Designing a minibinder for a Pelagibacter phage tail assembly chaperone-like protein

The target is a phage tail assembly chaperone-like domain-containing protein from an unclassified Candidatus Pelagibacter, or possibly one domain of it.

Target sequence: MTIKLKLNKDNILLEFMQSETGYWDDLKDGEKVVTDNSMITVNLADSIGYYYDEVKKTLIKTNELKFTKVRNKRNTLLTNSDYTQLADSTYPSTQDAWKTYRQQLRDITKGVTDPDTIVFPEEPK

Its binding site combines an exposed strand, the adjoining loops and a short helical stretch. The binder has 64 residues.

Starting binder: MSDSDTTVIRAENKRVSLYSSKPISDKFIKDVWERLMAEDSESTLEILKLAEENGVDIRFRPDD

At the outset, the binder's third strand pairs with the target's strand at F16 and Q18, while its second helix lies against the target's M1, Q18, I40 and N43. All structures and binding effects here are computed, and none is measured. Each mutant is compared with the parent sequence, meaning the best design so far.

Mutant 1. Is predicted binding preserved, improved, or reduced following E42I and I58V? Result: Reduced. In the parent, helix residue E42 has no steady target contact, while strand residue I58 rests against the target's Q18 and hydrogen-bonds to it, backbone to backbone. Valine may be too short here, but the mutant has no reliable modelled pose, and the two changes cannot be separated.

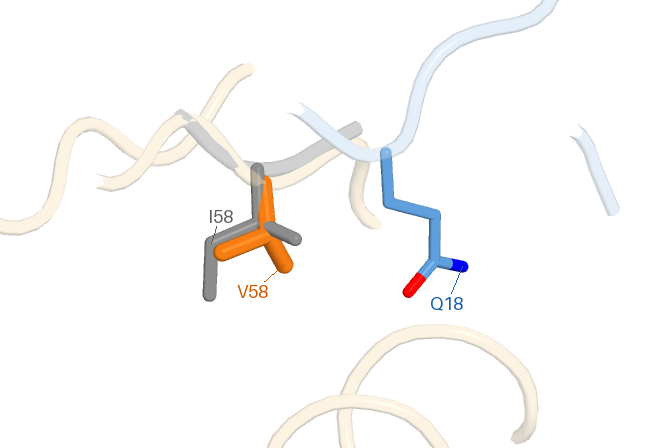
Binder change I58V beside target Q18, with the old side chain gray, the new one orange and target residues blue. Each close-up shows one of several predicted models, with close polar atoms joined by dashes; the text follows the consensus of the predictions, so the two can differ.

Mutant 2. Is the L48G and F60V mutant predicted to be a poorer binder than the parent sequence? Result: Yes, a poorer binder. Helix residue L48 lies against the target's Q18, and strand residue F60 against its F16 and A45. Both changes remove hydrophobic bulk, and glycine tends to loosen helices. Either could matter, and the mutant's placement is uncertain.

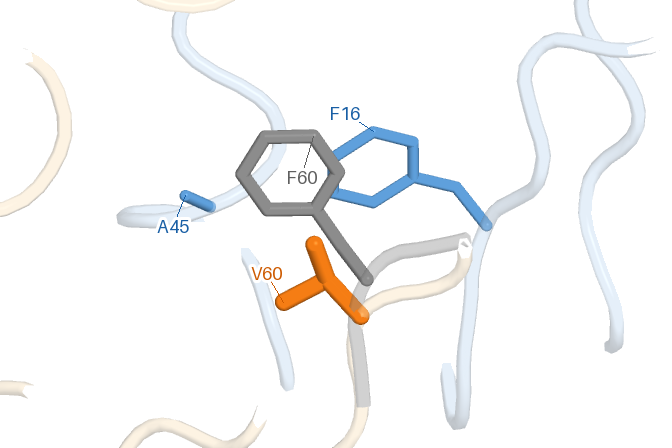
Binder change F60V with target F16 and A45.

Mutant 3. Hypothetically, would L48V alone make binding worse or better? Result: Worse, by prediction. The parent's L48 contacts the target's Q18 through both packing and a backbone hydrogen bond, whereas the mutant finds no dependable pose. Valine is shorter and less suited to helices, so leucine's reach or helical preference probably counts.

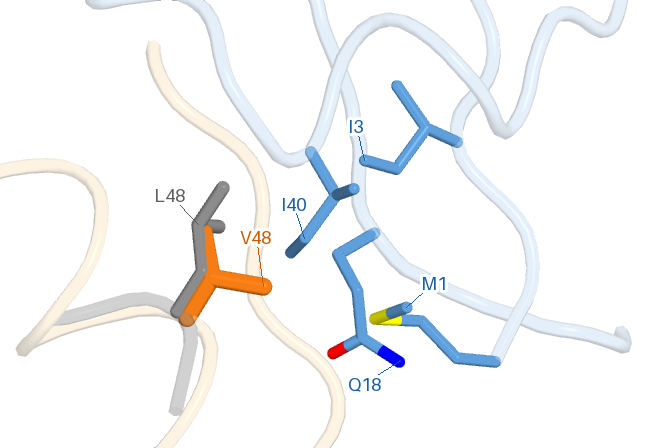
Binder change L48V with target M1, I3, Q18 and I40.

Mutant 4. Do A51S and D57E make this a weaker binder? Result: Yes, weaker in the model. Helix residue A51 only grazes the target's Q18, while strand residue D57 hydrogen-bonds to its S19. Glutamate keeps the charge but may overshoot that partner, and serine may weaken the helix. Without a trustworthy pose, both remain guesses.

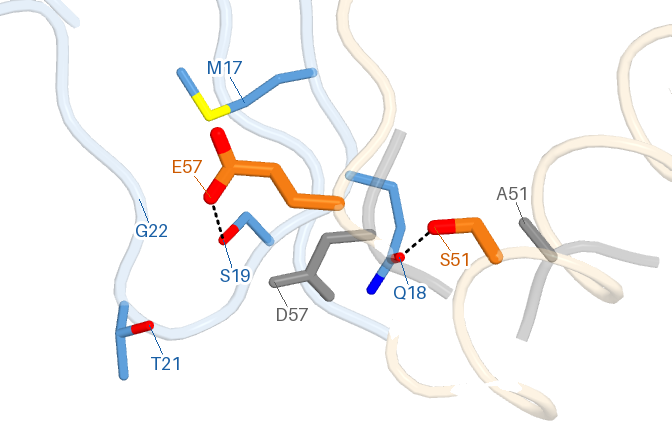
Binder changes D57E and A51S with target M17, Q18, S19, T21 and G22.

Mutant 5. Would M1L and P62W likely compromise the hold on the target? Result: Yes, the predicted hold weakens. The binder's terminal M1 brushes the target's Y23 and D25, and P62, on the third strand, sits against its I48. Tryptophan may crowd that spot, though the mutant cannot be placed reliably and leucine's share is unknown.

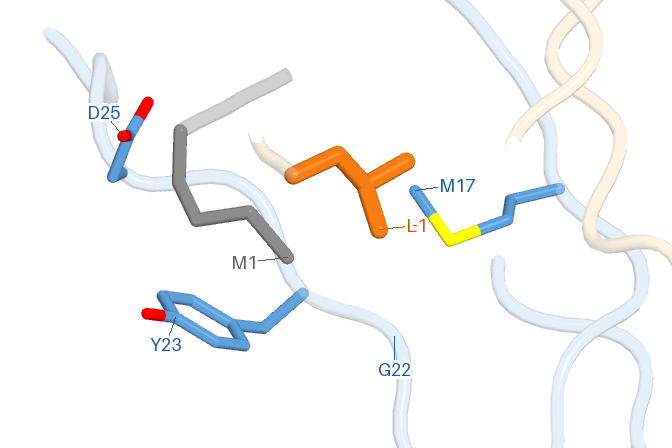
Binder change M1L with target M17, G22, Y23 and D25.

Mutant 6. Is predicted binding preserved, improved, or reduced following F60V and P62G? Result: Roughly preserved, and the parent sequence stays. V60 keeps the backbone bond and packing with the target's F16 but loses its A45. G62 only skims the target's L14 and I48, while the binder's R59 gains packing against target E15. Strand pairing apparently survives without the aromatic ring, which makes L48G the likelier cause in mutant 2.

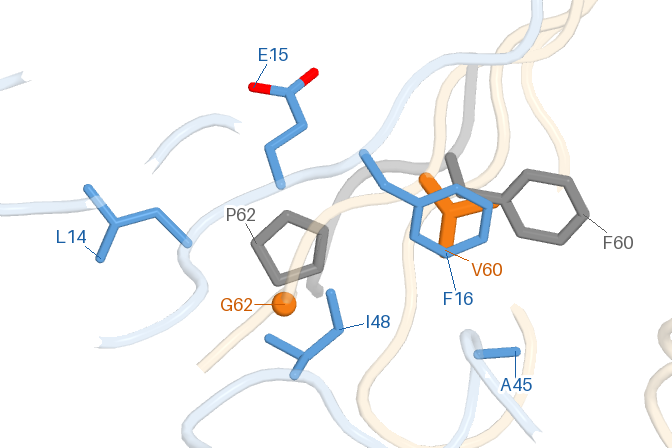
Binder changes F60V and P62G with target L14, E15, F16, A45 and I48.

Mutant 7. Is the R59F mutant expected to be a poorer binder than the parent sequence? Result: Yes, a poorer binder. On the pairing strand, R59 forms a salt bridge with the target's E15 and lies along its M17. Phenylalanine replaces a flexible, charged chain with a rigid ring that may fit badly, but no convincing pose emerges to confirm this.

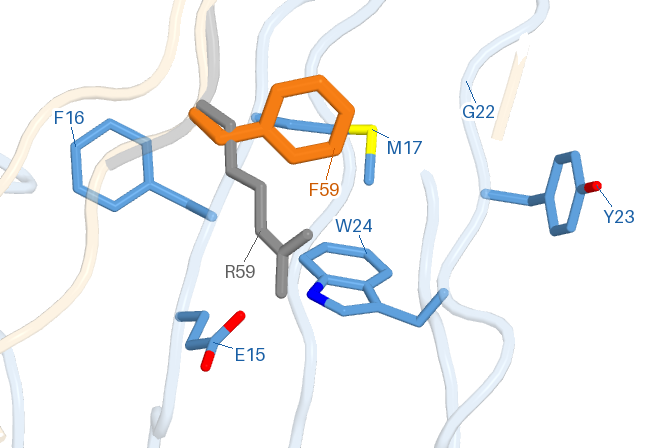
Binder change R59F with target E15, F16, M17, G22, Y23 and W24.

Mutant 8. Hypothetically, would E52D make binding worse or better? Result: The prediction is worse. From the second helix, E52 leans on the target's M1 and hydrogen-bonds to its backbone. The mutant's pose is unresolved, but aspartate has the same charge and one carbon less, suggesting that length or helical preference matters.

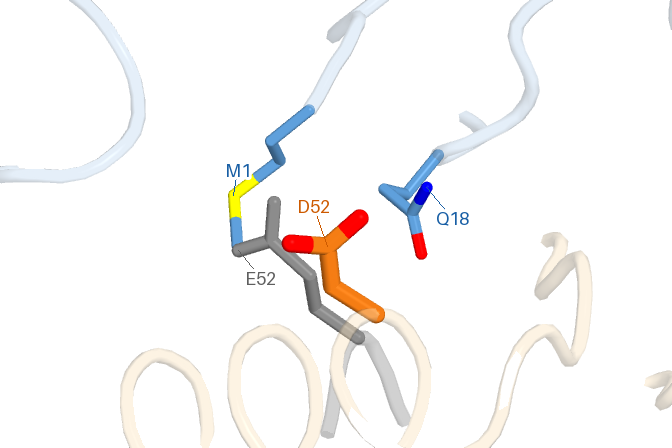
Binder change E52D with target M1 and Q18.

Mutant 9. Do S41P and R61Y make this a weaker binder? Result: Yes, it is computed to be weaker. Helix residue S41 touches the target's N43, and strand residue R61 its E15. Proline restricts the backbone, and tyrosine removes a positive charge beside an acid. The mutant is not placed with confidence, and neither change is isolated.

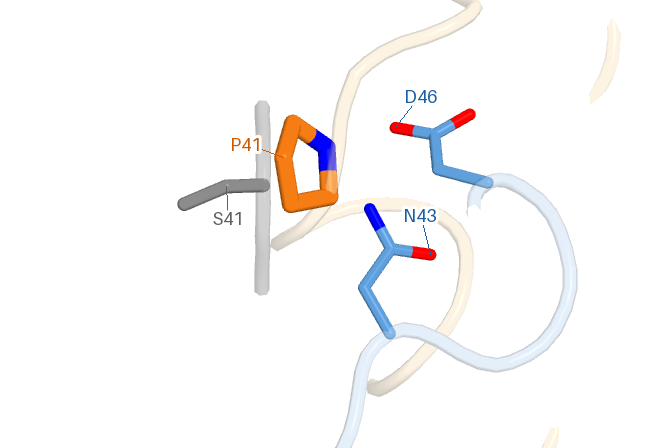
Binder change S41P with target N43 and D46.

Mutant 10. Would F60K and P62A likely compromise the hold on the target? Result: Yes, the modelled hold loosens. In the parent, these strand residues cover the target's nonpolar F16, A45 and I48; the mutant lacks a credible pose. Since valine and glycine are tolerated together here, lysine's charge seems a likelier problem than lost bulk.

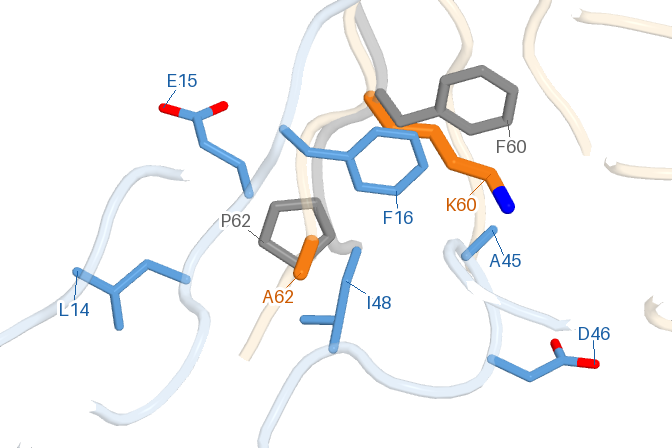
Binder changes F60K and P62A, laid onto the parent's pose, with target L14, E15, F16, A45, D46 and I48.

Mutant 11. Is predicted binding preserved, improved, or reduced following E39G? Result: Improved, and this becomes the parent sequence. E39, in the loop before the second helix, has no steady target contact, and G39 only brushes the target's N43 and D46. Such light contact explains little. Glycine may free the loop's backbone or remove an unwelcome negative charge near that aspartate.

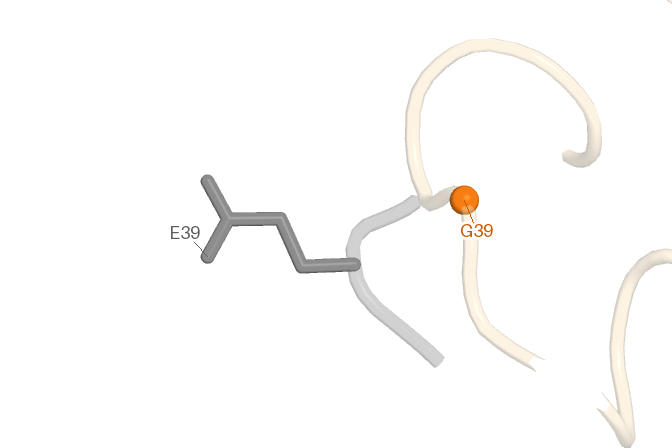
Binder change E39G, with no target residue near enough to draw.

Mutant 12. Is the M1Q and R59L mutant predicted to be a poorer binder than the parent sequence? Result: No, a better binder, and both changes carry forward. Terminal Q1 makes a backbone hydrogen bond with the target's Y23, where methionine had no steady contact. L59 gives up the salt bridge to the target's E15, but escapes the like charge of its K6 and packs against both its M17 and W24. Leucine may suit this hydrophobic patch better than phenylalanine's ring does, though the credit cannot be divided between the changes.

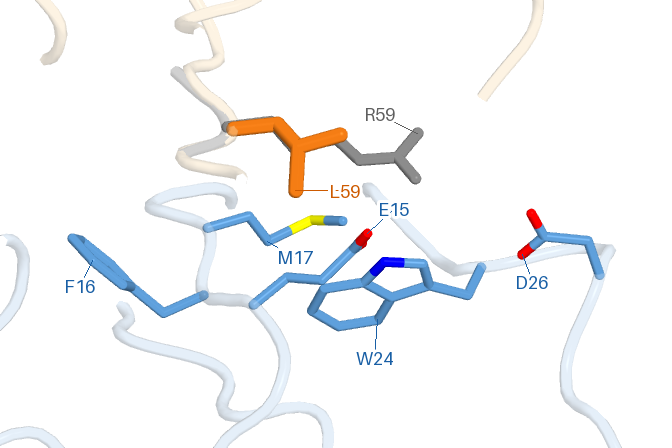
Binder change R59L with target E15, F16, M17, W24 and D26.

Mutant 13. Hypothetically, would S4N and L45A make binding worse or better? Result: Better, by prediction, and both are kept. Loop position 4 has no steady target contact before or after. Helix residue A45 still meets the target's I40, as leucine did. The binder's L48 shifts from the target's M1 and Q18 onto I40, and the binder's T44 gains a hydrogen bond to target N43. The smaller side chain may let the helix settle differently, although S4N could contribute.

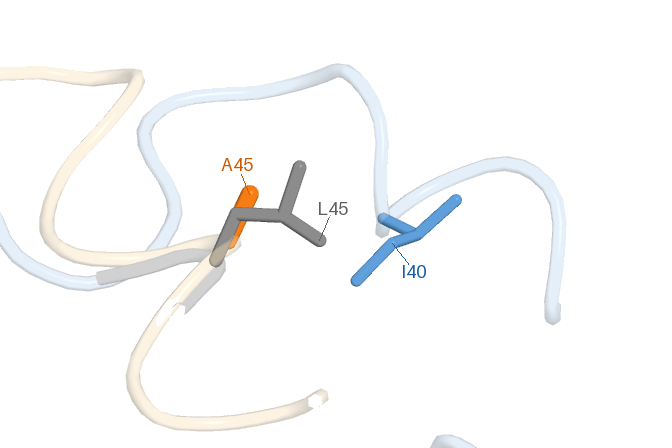
Binder change L45A with target I40.

Mutant 14. Do Q1M and S41T make this a weaker binder? Result: No, a stronger one in the model, and it becomes the parent sequence. Q1 by now only skims the target's M17 and Y23, whereas methionine settles against its M17 and G22. Threonine's extra methyl group plausibly explains why helix position 41 now reaches the target's V42 as well as N43. Together these gains seem to outweigh a new like-charge approach between binder E52 and target E20.

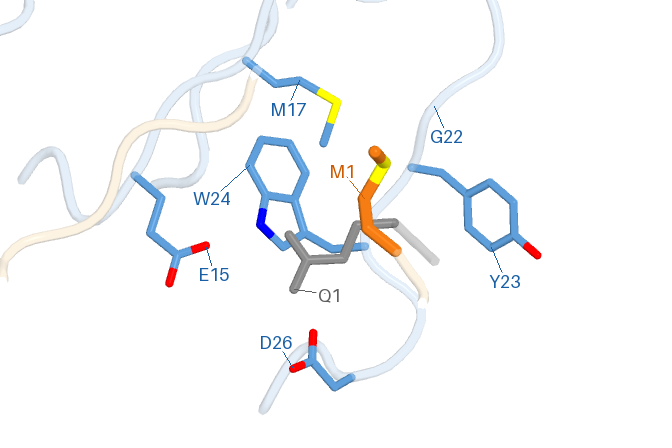
Binder change Q1M with target E15, M17, G22, Y23, W24 and D26.

Mutant 15. Would M1Q and K49Q likely compromise the hold on the target? Result: Yes, the predicted hold is far weaker. Q1 loses methionine's contacts with the target's M17 and G22, and helix position 49 moves from the target's I40 to its M1. The binder's K14 and L48 also lose the target's A45 and I3, respectively. New contacts, from binder T41 to target T41 and binder F60 to target I48, apparently do not compensate, nor does the separation of binder E52 from target E20.

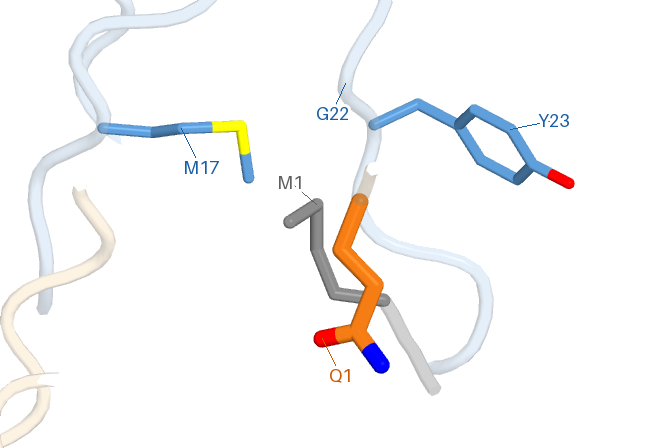
Binder change M1Q with target M17, G22 and Y23.

Mutant 16. Is predicted binding preserved, improved, or reduced following M1Q and E34D? Result: Reduced. Q1 again loses the packing against the target's M17 and G22, and binder E52 again parts from target E20. Position 34, in the first helix, has no steady target contact either way. The repeated loss suggests that this parent prefers methionine, although glutamine accompanies a gain in mutant 12. The steeper fall in mutant 15 hints that K49 matters too.

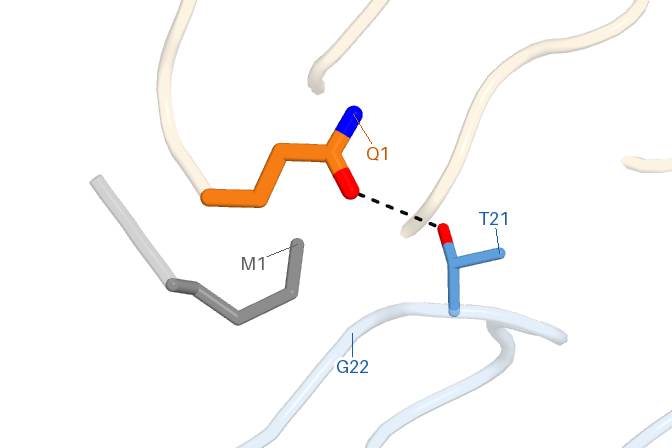
Binder change M1Q, with the parent laid onto the new pose, beside target T21 and G22.

The best design is mutant 14, which carries S4N, E39G, S41T, L45A and R59L, with M1 restored. It is predicted to bind far better than the starting binder, with a confidently modelled interface.

Final binder: MSDNDTTVIRAENKRVSLYSSKPISDKFIKDVWERLMAGDTESTAEILKLAEENGVDILFRPDD

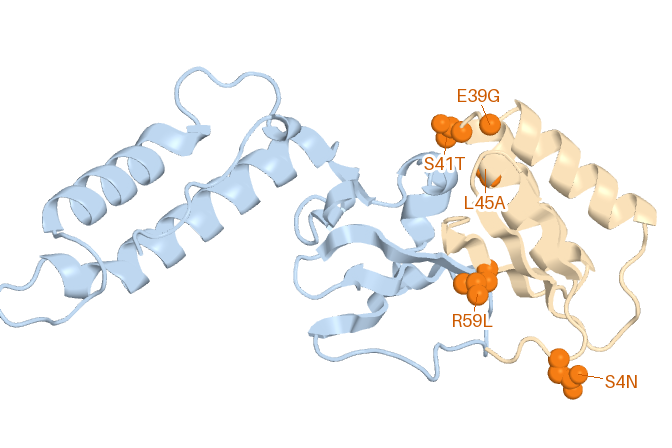
The final complex, with the target pale blue, the binder pale orange and side chains that differ from the start as orange spheres.

What does this target want from a binder? The predictions favor a strand whose backbone pairs with the target's Q18 and F16 through binder I58 and F60, with valine tolerated at 60 alongside G62. On that strand, D57 hydrogen-bonds to target S19, L59 covers target M17 and W24, and R61 forms a salt bridge with target E15. Nearby, binder M1 also rests on target M17, while binder K14 pairs with target D46.

On the helix, the predictions favor a small A45 with the longer L48 and K49 around target I40, and a full-length E52 reaching target M1. Binder G39, T41 and T44 gather around target N43, with the glycine's backbone and T44 supplying hydrogen bonds. The clearest changes to avoid are L48V, E52D and R59F, each predicted to weaken binding alone. Lysine at 60, tryptophan at 62, proline at 41 and glutamine at 49 or, in the final design, at 1 also look unfavorable, but are seen only in paired changes.